How do you get a grip on a protein surface that is partly oily and partly charged? The site in question, on a putative beta-lactamase-inhibitor-like PepSY-like domain-containing protein from Sphingobacterium, offers a loop bearing a leucine and a phenylalanine, along with strands where acids and bases mingle. Our binder is a helical miniprotein of 94 residues. Every structure and outcome here is a computer prediction, not a measurement.

The target, possibly one domain of the full protein: MNRKTILSACLLTLSTMGAFAQDIPQSQVPAVVVNSFQQKFPKAKGVDWELKAGLYEAEFETGLFGTDHEVWIQSNGKIVRHKEALAKNDLPKAVMAKMKRDFPGYRIEDVKRISEEQKITYAFEVKSRTEEWKLVVDPNGNVLAKRRD

The starting binder: GIEDLLKDTLNFVDDDDKDVNDYDYQDELLDYAEDVMSAYKKQFESLNKEELKLIKKVLKKMRDRFKKIKKKSKRQKKVLKMVERYIKITEKAL

Modelled complex:
Amino acid sequence: MNRKTILSACLLTLSTMGAFAQDIPQSQVPAVVVNSFQQKFPKAKGVDWELKAGLYEAEFETGLFGTDHEVWIQSNGKIVRHKEALAKNDLPKAVMAKMKRDFPGYRIEDVKRISEEQKITYAFEVKSRTEEWKLVVDPNGNVLAKRRD
Amino acid sequence: GIEDLLKDTLNFVDDDDKDVNDYDYQDELLDYAEDVMSAYKKQFESLNKEELKLIKKVLKKMRDRFKKIKKKSKRQKKVLKMVERYIKITEKAL
């Protein structure tokens, strides 16, 4: 898919630009951002770039089994946020124990590890037949955010 | 270990009396699929040919059960795609 076709759609139909304009080609990403990304994730595969709210977002996979990642990078090349998909069995034991106590019988789904500077948190969903919650917890299982889904 | 997980998963997916459209069945299928894939990923480089053949069999049976679900949730569709990817990886490893 060439860039001219995407740009033409964005210029002609502004009301639909969001569906096609979320991706940008790497040639539009500052070299310092691409370099910082490649230094940290030299084995990234299937890299898709977006520009959102002044940050460059890279979505990509790593490893043979295709672990999903999202990173946010400032225009100066500083990586400010990293989301990495996890299996629920990779959650810290303290988090699993807390969820078992506070959400007995709920399913844990869509687990991600979030790294922001020096802070690690975990985001996931807890689901029963009647309730769905989105949680953000620290590595000890303390609930930092809880939202109805 | 992974051998016990694979045996338990086979017993689950081979149970002909279970309705794939039952929500409790579907939740257990997701749990087994996620556990098998997590264990397989962690142990991939240490598995012998017989273990890889068994994992492929288990993965294919789970794939077939997911495919029979009439109206799949978003999570079930994502897990099915992952199971299909893991089957391809296993076939290349054999």

At the outset, the binder's second and fourth helices lie against the target, reaching from its loop residues Leu64 and Phe65 to its charged Arg107, Glu109 and Asp110. Each variant is made from the best design so far and compared with it.

## Alanine at position 30

What does p.Leu30Ala do in the binder's second helix? Its predicted effect is negative. Leu30 rests against the target's Arg107, and with alanine there is no reliable bound arrangement. Arginine has a hydrocarbon stalk beneath its charged tip, which a lone methyl group may be too short to cover.

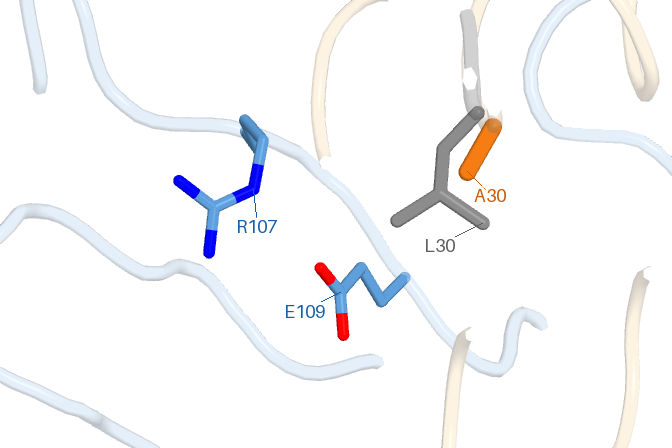
The p.Leu30Ala mutation, with the old side chain in gray, the new one in orange, and target residues Arg107 and Glu109 in blue. The close-ups each come from a single predicted structure, whose polar contacts are dashed; the text goes by what most predictions agree on, which may be fewer bonds.

## Valine at position 30

How does p.Leu30Val fare? The predicted effect is again negative, and the binder's placement is uncertain. Valine is hydrophobic, but it is shorter than leucine and less comfortable in a helix. Either trait could undermine the packing against target Arg107.

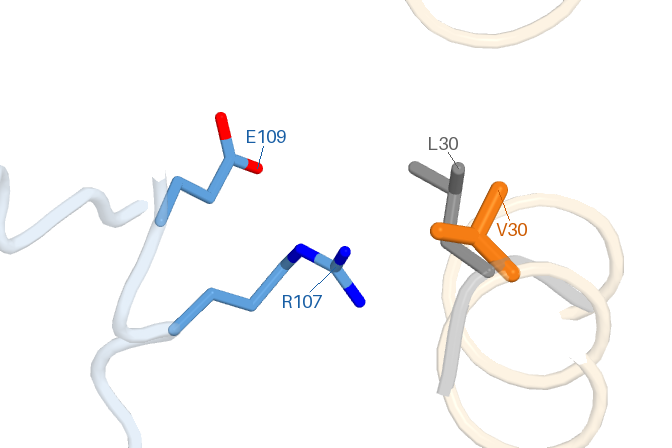
A close-up of p.Leu30Val beside target Arg107 and Glu109.

## Lysine at position 89

What follows from p.Ile89Lys in the fourth helix? The predicted effect is strongly negative. The binder's Ile89 nestles against target Leu64 and Phe65, whereas the lysine variant yields no dependable complex. A likely reason is the cost of pulling a charge away from water and setting it against oily side chains.

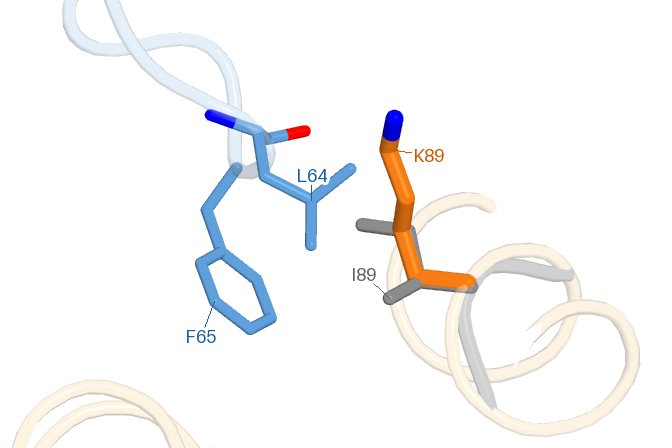
The p.Ile89Lys variant laid onto the earlier design's pose, with target Leu64 and Phe65.

## Positions 44 and 82

What if p.Phe44Gly comes with p.Met82Lys? Together they have a large negative predicted effect, and no convincing binding mode emerges. Glycine removes a binder ring that touches target Leu64 and Phe65, and it tends to loosen helices. The binder's Met82 has no consistent target contact, though lysine there might disturb the fold. The two contributions cannot be separated.

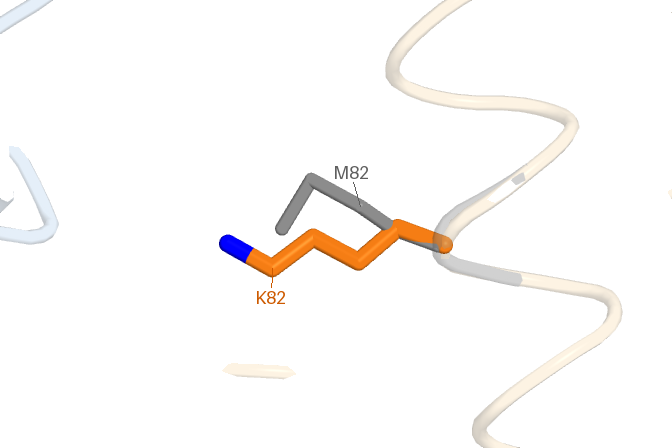
The p.Met82Lys mutation laid onto the earlier design's pose, with no target residue near enough to draw.

## Positions 78 and 86

How about p.Lys78Arg with p.Tyr86Leu? The predicted effect is sharply negative, leaving the new contacts uncertain. Beforehand, binder Lys78 forms a salt bridge with target Asp110, and binder Tyr86 leans on target Phe65. Since arginine preserves the charge, the lost aromatic ring is the more natural suspect, but neither mutation is tested alone.

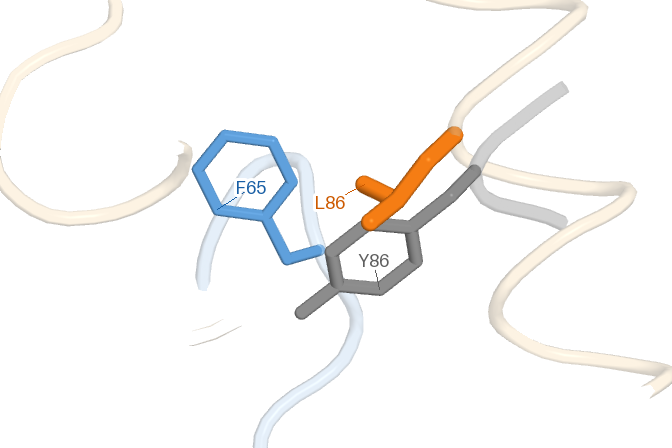
The p.Tyr86Leu mutation next to target Phe65.

## Tyrosine at position 44

Does p.Phe44Tyr change anything? Its predicted effect is about neutral, so phenylalanine stays. Both rings sit against target Leu64 and Phe65, which suggests that the ring does the work and the added hydroxyl is simply tolerated.

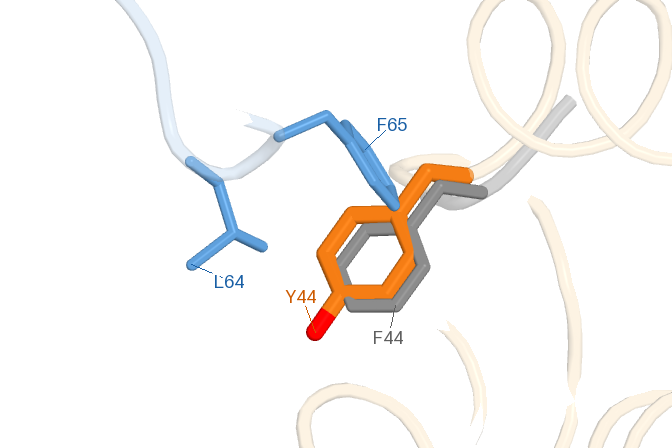
A view of p.Phe44Tyr with target Leu64 and Phe65.

## Positions 41 and 86

What comes of pairing p.Lys41Tyr with p.Tyr86Val? The pair has a strongly negative predicted effect. Binder Lys41 and Tyr86 both touch target Phe65, and the lysine also hydrogen-bonds to target Thr67. The variant cannot be placed with confidence. Both variants that remove Tyr86 suffer badly, hinting that its ring matters, although each carries another mutation.

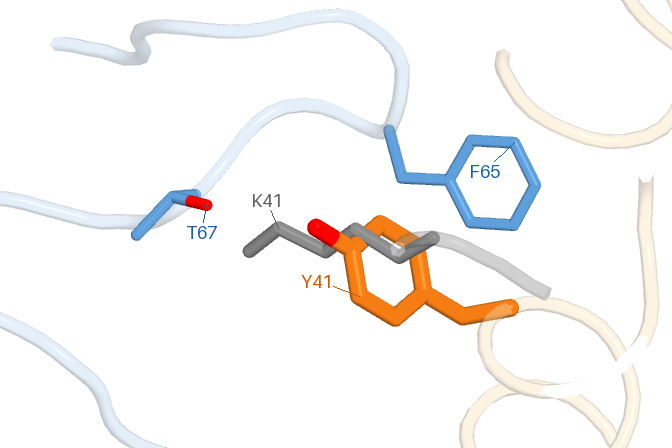
The p.Lys41Tyr mutation near target Phe65 and Thr67.

## Tyrosine at position 89

Where does p.Ile89Tyr lead? The predicted effect is negative by a wide margin. Isoleucine's contact with target Leu64 and Phe65 gives way to an uncertain complex. Tyrosine is uncharged, so charge cannot be the only concern here. Like lysine, it is longer than isoleucine and has a polar tip, and it may not fit.

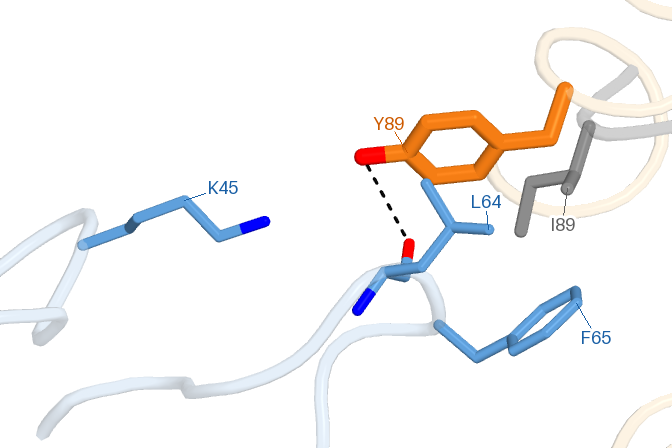
A close-up of p.Ile89Tyr with target Lys45, Leu64 and Phe65.

## Valine at position 89

And p.Ile89Val? Here the predicted effect is positive, and this variant becomes the best design so far. Valine keeps the contact with target Leu64 and Phe65, and the binder's Arg85 now lies against that phenylalanine too. Trimming one carbon may let the helix settle more snugly on the loop. The gain comes even though binder Lys78 now sits near the like-charged Lys112 of the target.

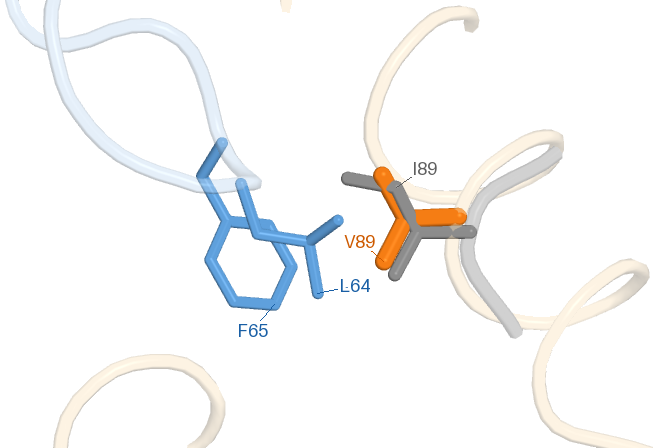
The p.Ile89Val mutation beside target Leu64 and Phe65.

## Positions 40 and 78

What do p.Tyr40Val and p.Lys78Gln do together? Their predicted effect is positive, and both are carried forward. Binder Val40 touches target Phe65, as the tyrosine did. Binder Gln78 has no persistent partner, giving up the salt bridge to target Asp110 but also the repulsion from target Lys112. Elsewhere, binder Glu34 gains a salt bridge to target Lys88, and binder Arg85 hydrogen-bonds to the backbone of target Leu64. Either mutation could be responsible.

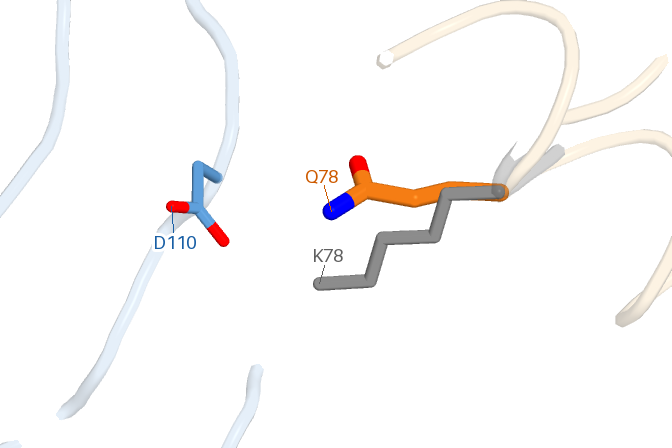
A view of p.Lys78Gln with target Asp110.

## Tyrosine at position 75

How does the design respond to p.Arg75Tyr? The predicted effect is positive, so the tyrosine is kept. The binder's arginine lies against target Glu109 without forming a salt bridge, while tyrosine covers both Glu109 and its neighbor Asp110. Acidic as this patch is, a broad ring seems to suit it better than a flexible positive side chain.

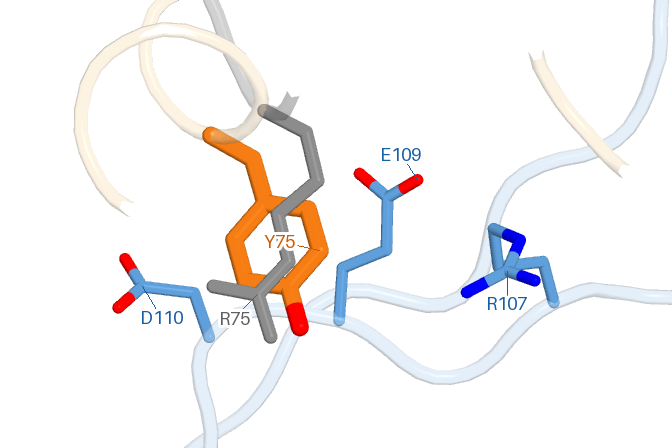
The p.Arg75Tyr mutation with target Arg107, Glu109 and Asp110.

## Positions 75 and 85

What happens with p.Tyr75Arg plus p.Arg85Lys? This combination has a negative predicted effect. Binder position 75 loses touch with target Asp110. Binder Lys85 retains the salt bridge to target Glu61 and the contact with Phe65, but drops the hydrogen bond to the backbone of target Leu64. Binder Asp27 regains contacts with target Arg107 and Arg129, evidently too little to compensate. Undoing the tyrosine could explain the result by itself.

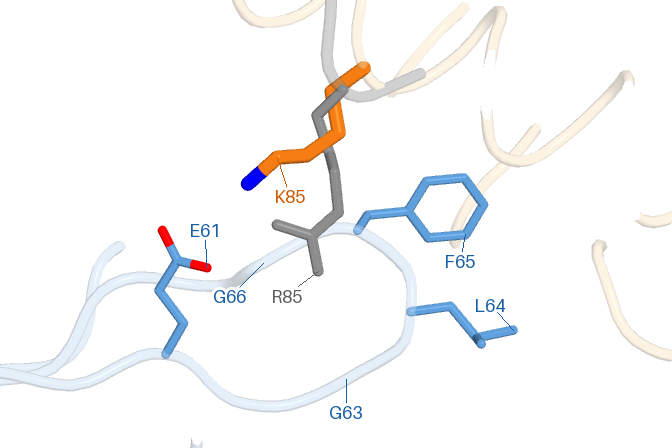
The p.Arg85Lys mutation alongside target Glu61, Leu64 and Phe65.

## Positions 13 and 75

What if p.Tyr75Arg is paired with p.Val13Leu instead? The predicted effect is negative here too. Position 13, in the binder's first helix, makes no lasting target contact with either side chain. Binder Arg75 again reaches target Glu109 but not Asp110, and binder Asp27 trades its salt bridge with target Arg107 for one with Arg129. Losing the tyrosine is the simplest explanation.

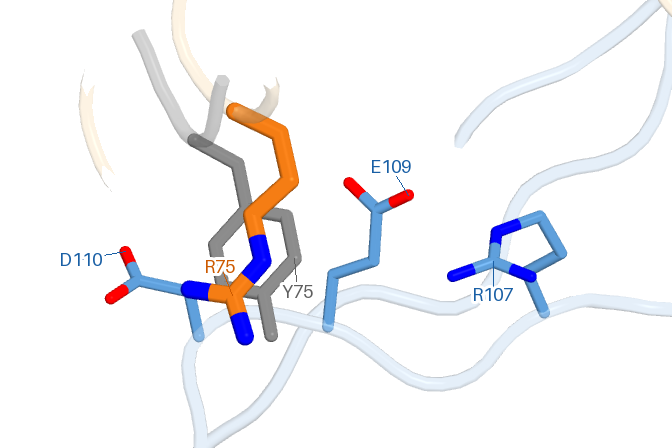
A close-up of p.Tyr75Arg with target Arg107, Glu109 and Asp110.

## Positions 23 and 30

How do p.Tyr23Asp and p.Leu30Tyr play out? Their joint predicted effect is negative. Binder Tyr23 lies along target Ser128 and Arg129 and hydrogen-bonds to the latter's backbone. Aspartate still touches that arginine and adds a salt bridge, but loses the serine contact and the backbone bond. Meanwhile, binder Tyr30 only grazes target Arg107, which also loses its salt bridge with binder Glu34. Binder Asp27 picks up contacts with both arginines, yet the losses apparently weigh more.

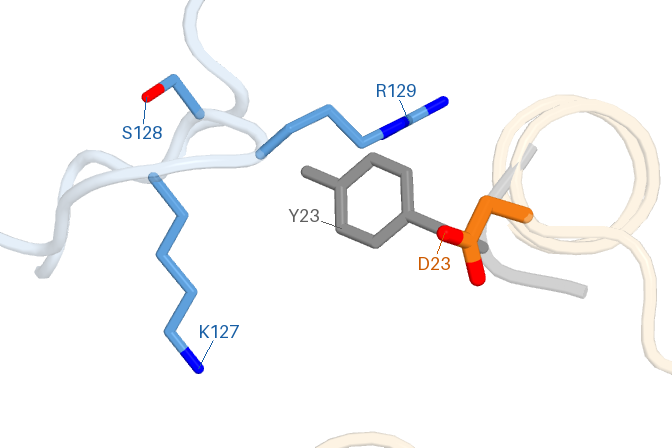
The p.Tyr23Asp mutation near target Lys127, Ser128 and Arg129.

## Glutamate at position 41

What does reversing a charge with p.Lys41Glu do? The predicted effect is essentially neutral, and lysine remains. In the best design so far, Lys41 simply rests on target Phe65, and glutamate does the same. The contact probably relies on the hydrocarbon portion that both side chains share.

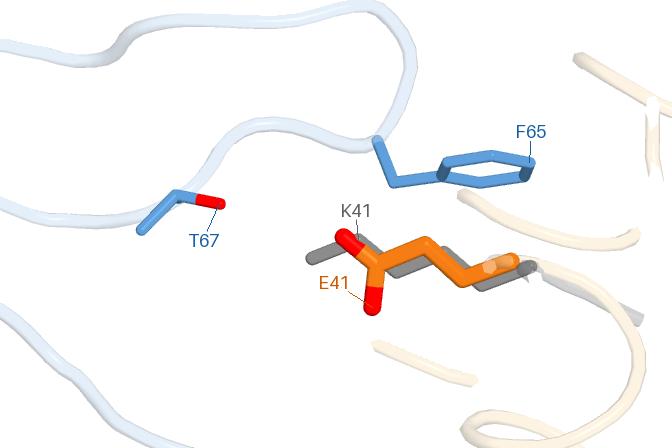
A view of p.Lys41Glu with target Phe65 and Thr67.

## Positions 27 and 30

What about p.Asp27Glu with p.Leu30Tyr? The predicted effect comes out negative. Binder Asp27 holds target Arg107 through a salt bridge and a backbone hydrogen bond, whereas the longer glutamate hardly meets it. Binder Tyr30 does lie against the arginine this time. The cause could be the lost polar contacts, the bulkier ring, or both.

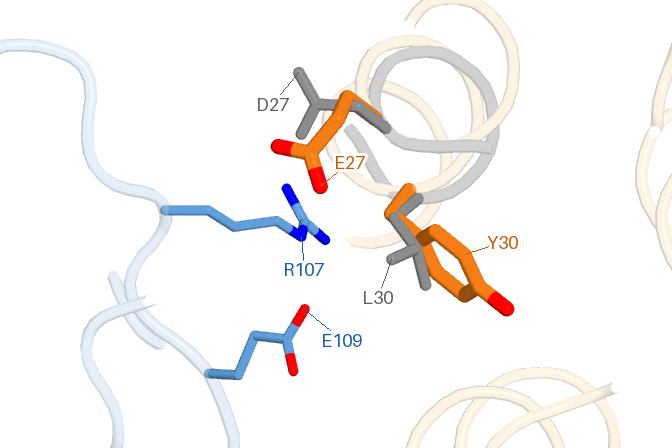
The p.Leu30Tyr and p.Asp27Glu mutations with target Arg107 and Glu109.

## Positions 27 and 78

Where do p.Asp27Phe and p.Gln78Lys take the design? The predicted effect is positive, and both join the best design so far. Binder Phe27 replaces the polar bonds to target Arg107 with packing, plausibly because aromatic rings pair well with arginine's flat, charged end. Binder Gln78, which by now hydrogen-bonds to target Asp110, becomes a lysine that presses against it and forms a salt bridge, though close to target Lys112 again. Neither mutation can take sole credit.

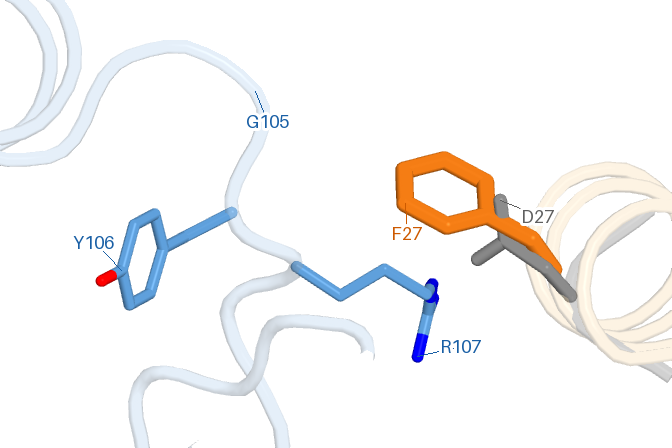
The p.Asp27Phe mutation beside target Gly105, Tyr106 and Arg107.

## Leucine at position 75

How does p.Tyr75Leu compare? It has a large negative predicted effect. Leucine keeps the contact with target Glu109 but misses Asp110, as arginine does. This suggests that tyrosine's value lies in its shape and reach, and perhaps its hydroxyl, though the contacts do not explain why the drop is so steep.

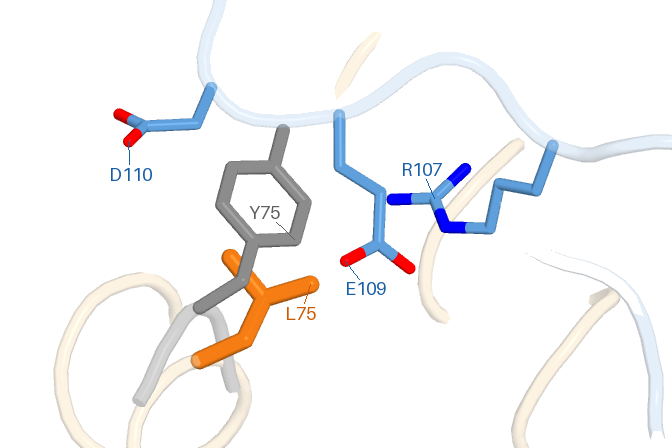
A close-up of p.Tyr75Leu with target Arg107, Glu109 and Asp110.

## What this target wants

The best design overall carries p.Asp27Phe, p.Tyr40Val, p.Arg75Tyr and p.Ile89Val, with position 78 back at its original lysine. It is predicted to be far better than the start, and its interface is modelled with confidence.

Its sequence: GIEDLLKDTLNFVDDDDKDVNDYDYQFELLDYAEDVMSAVKKQFESLNKEELKLIKKVLKKMRDRFKKIKKKSKYQKKVLKMVERYIKVTEKAL

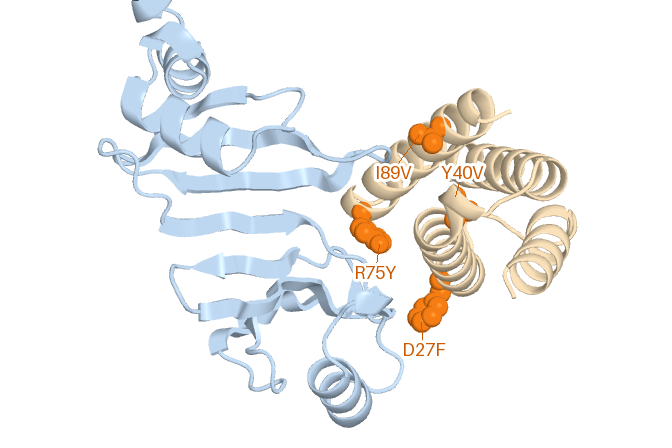
The final complex, with the target in pale blue, the binder in pale orange, and side chains that differ from the start as orange spheres.

Around the target's Leu64 and Phe65, the predictions favor a close-fitting nonpolar cradle. Binder position 89 does best with a small hydrophobic valine, and poorly with lysine or tyrosine. Aromatic rings at binder positions 44 and 86 look worth keeping, although the cost of losing them is seen only in paired mutations. Valine serves at position 40, and position 41 accepts either charge. Binder Arg85 borders this cradle, linking target Glu61 and the loop backbone.

On the charged side, the predictions favor covering side chains as well as pairing charges. The clearest case is binder Tyr75, which spans target Glu109 and Asp110 where arginine and leucine fall short. Binder Leu30 and Phe27 cover target Arg107, and binder Tyr23 covers target Ser128 and Arg129, with salt bridges from the binder's Asp24, Asp31, Glu34 and Lys78 around them. The predictions argue against shrinking Leu30, and against assuming that an opposite charge is always the best partner for a charged target residue.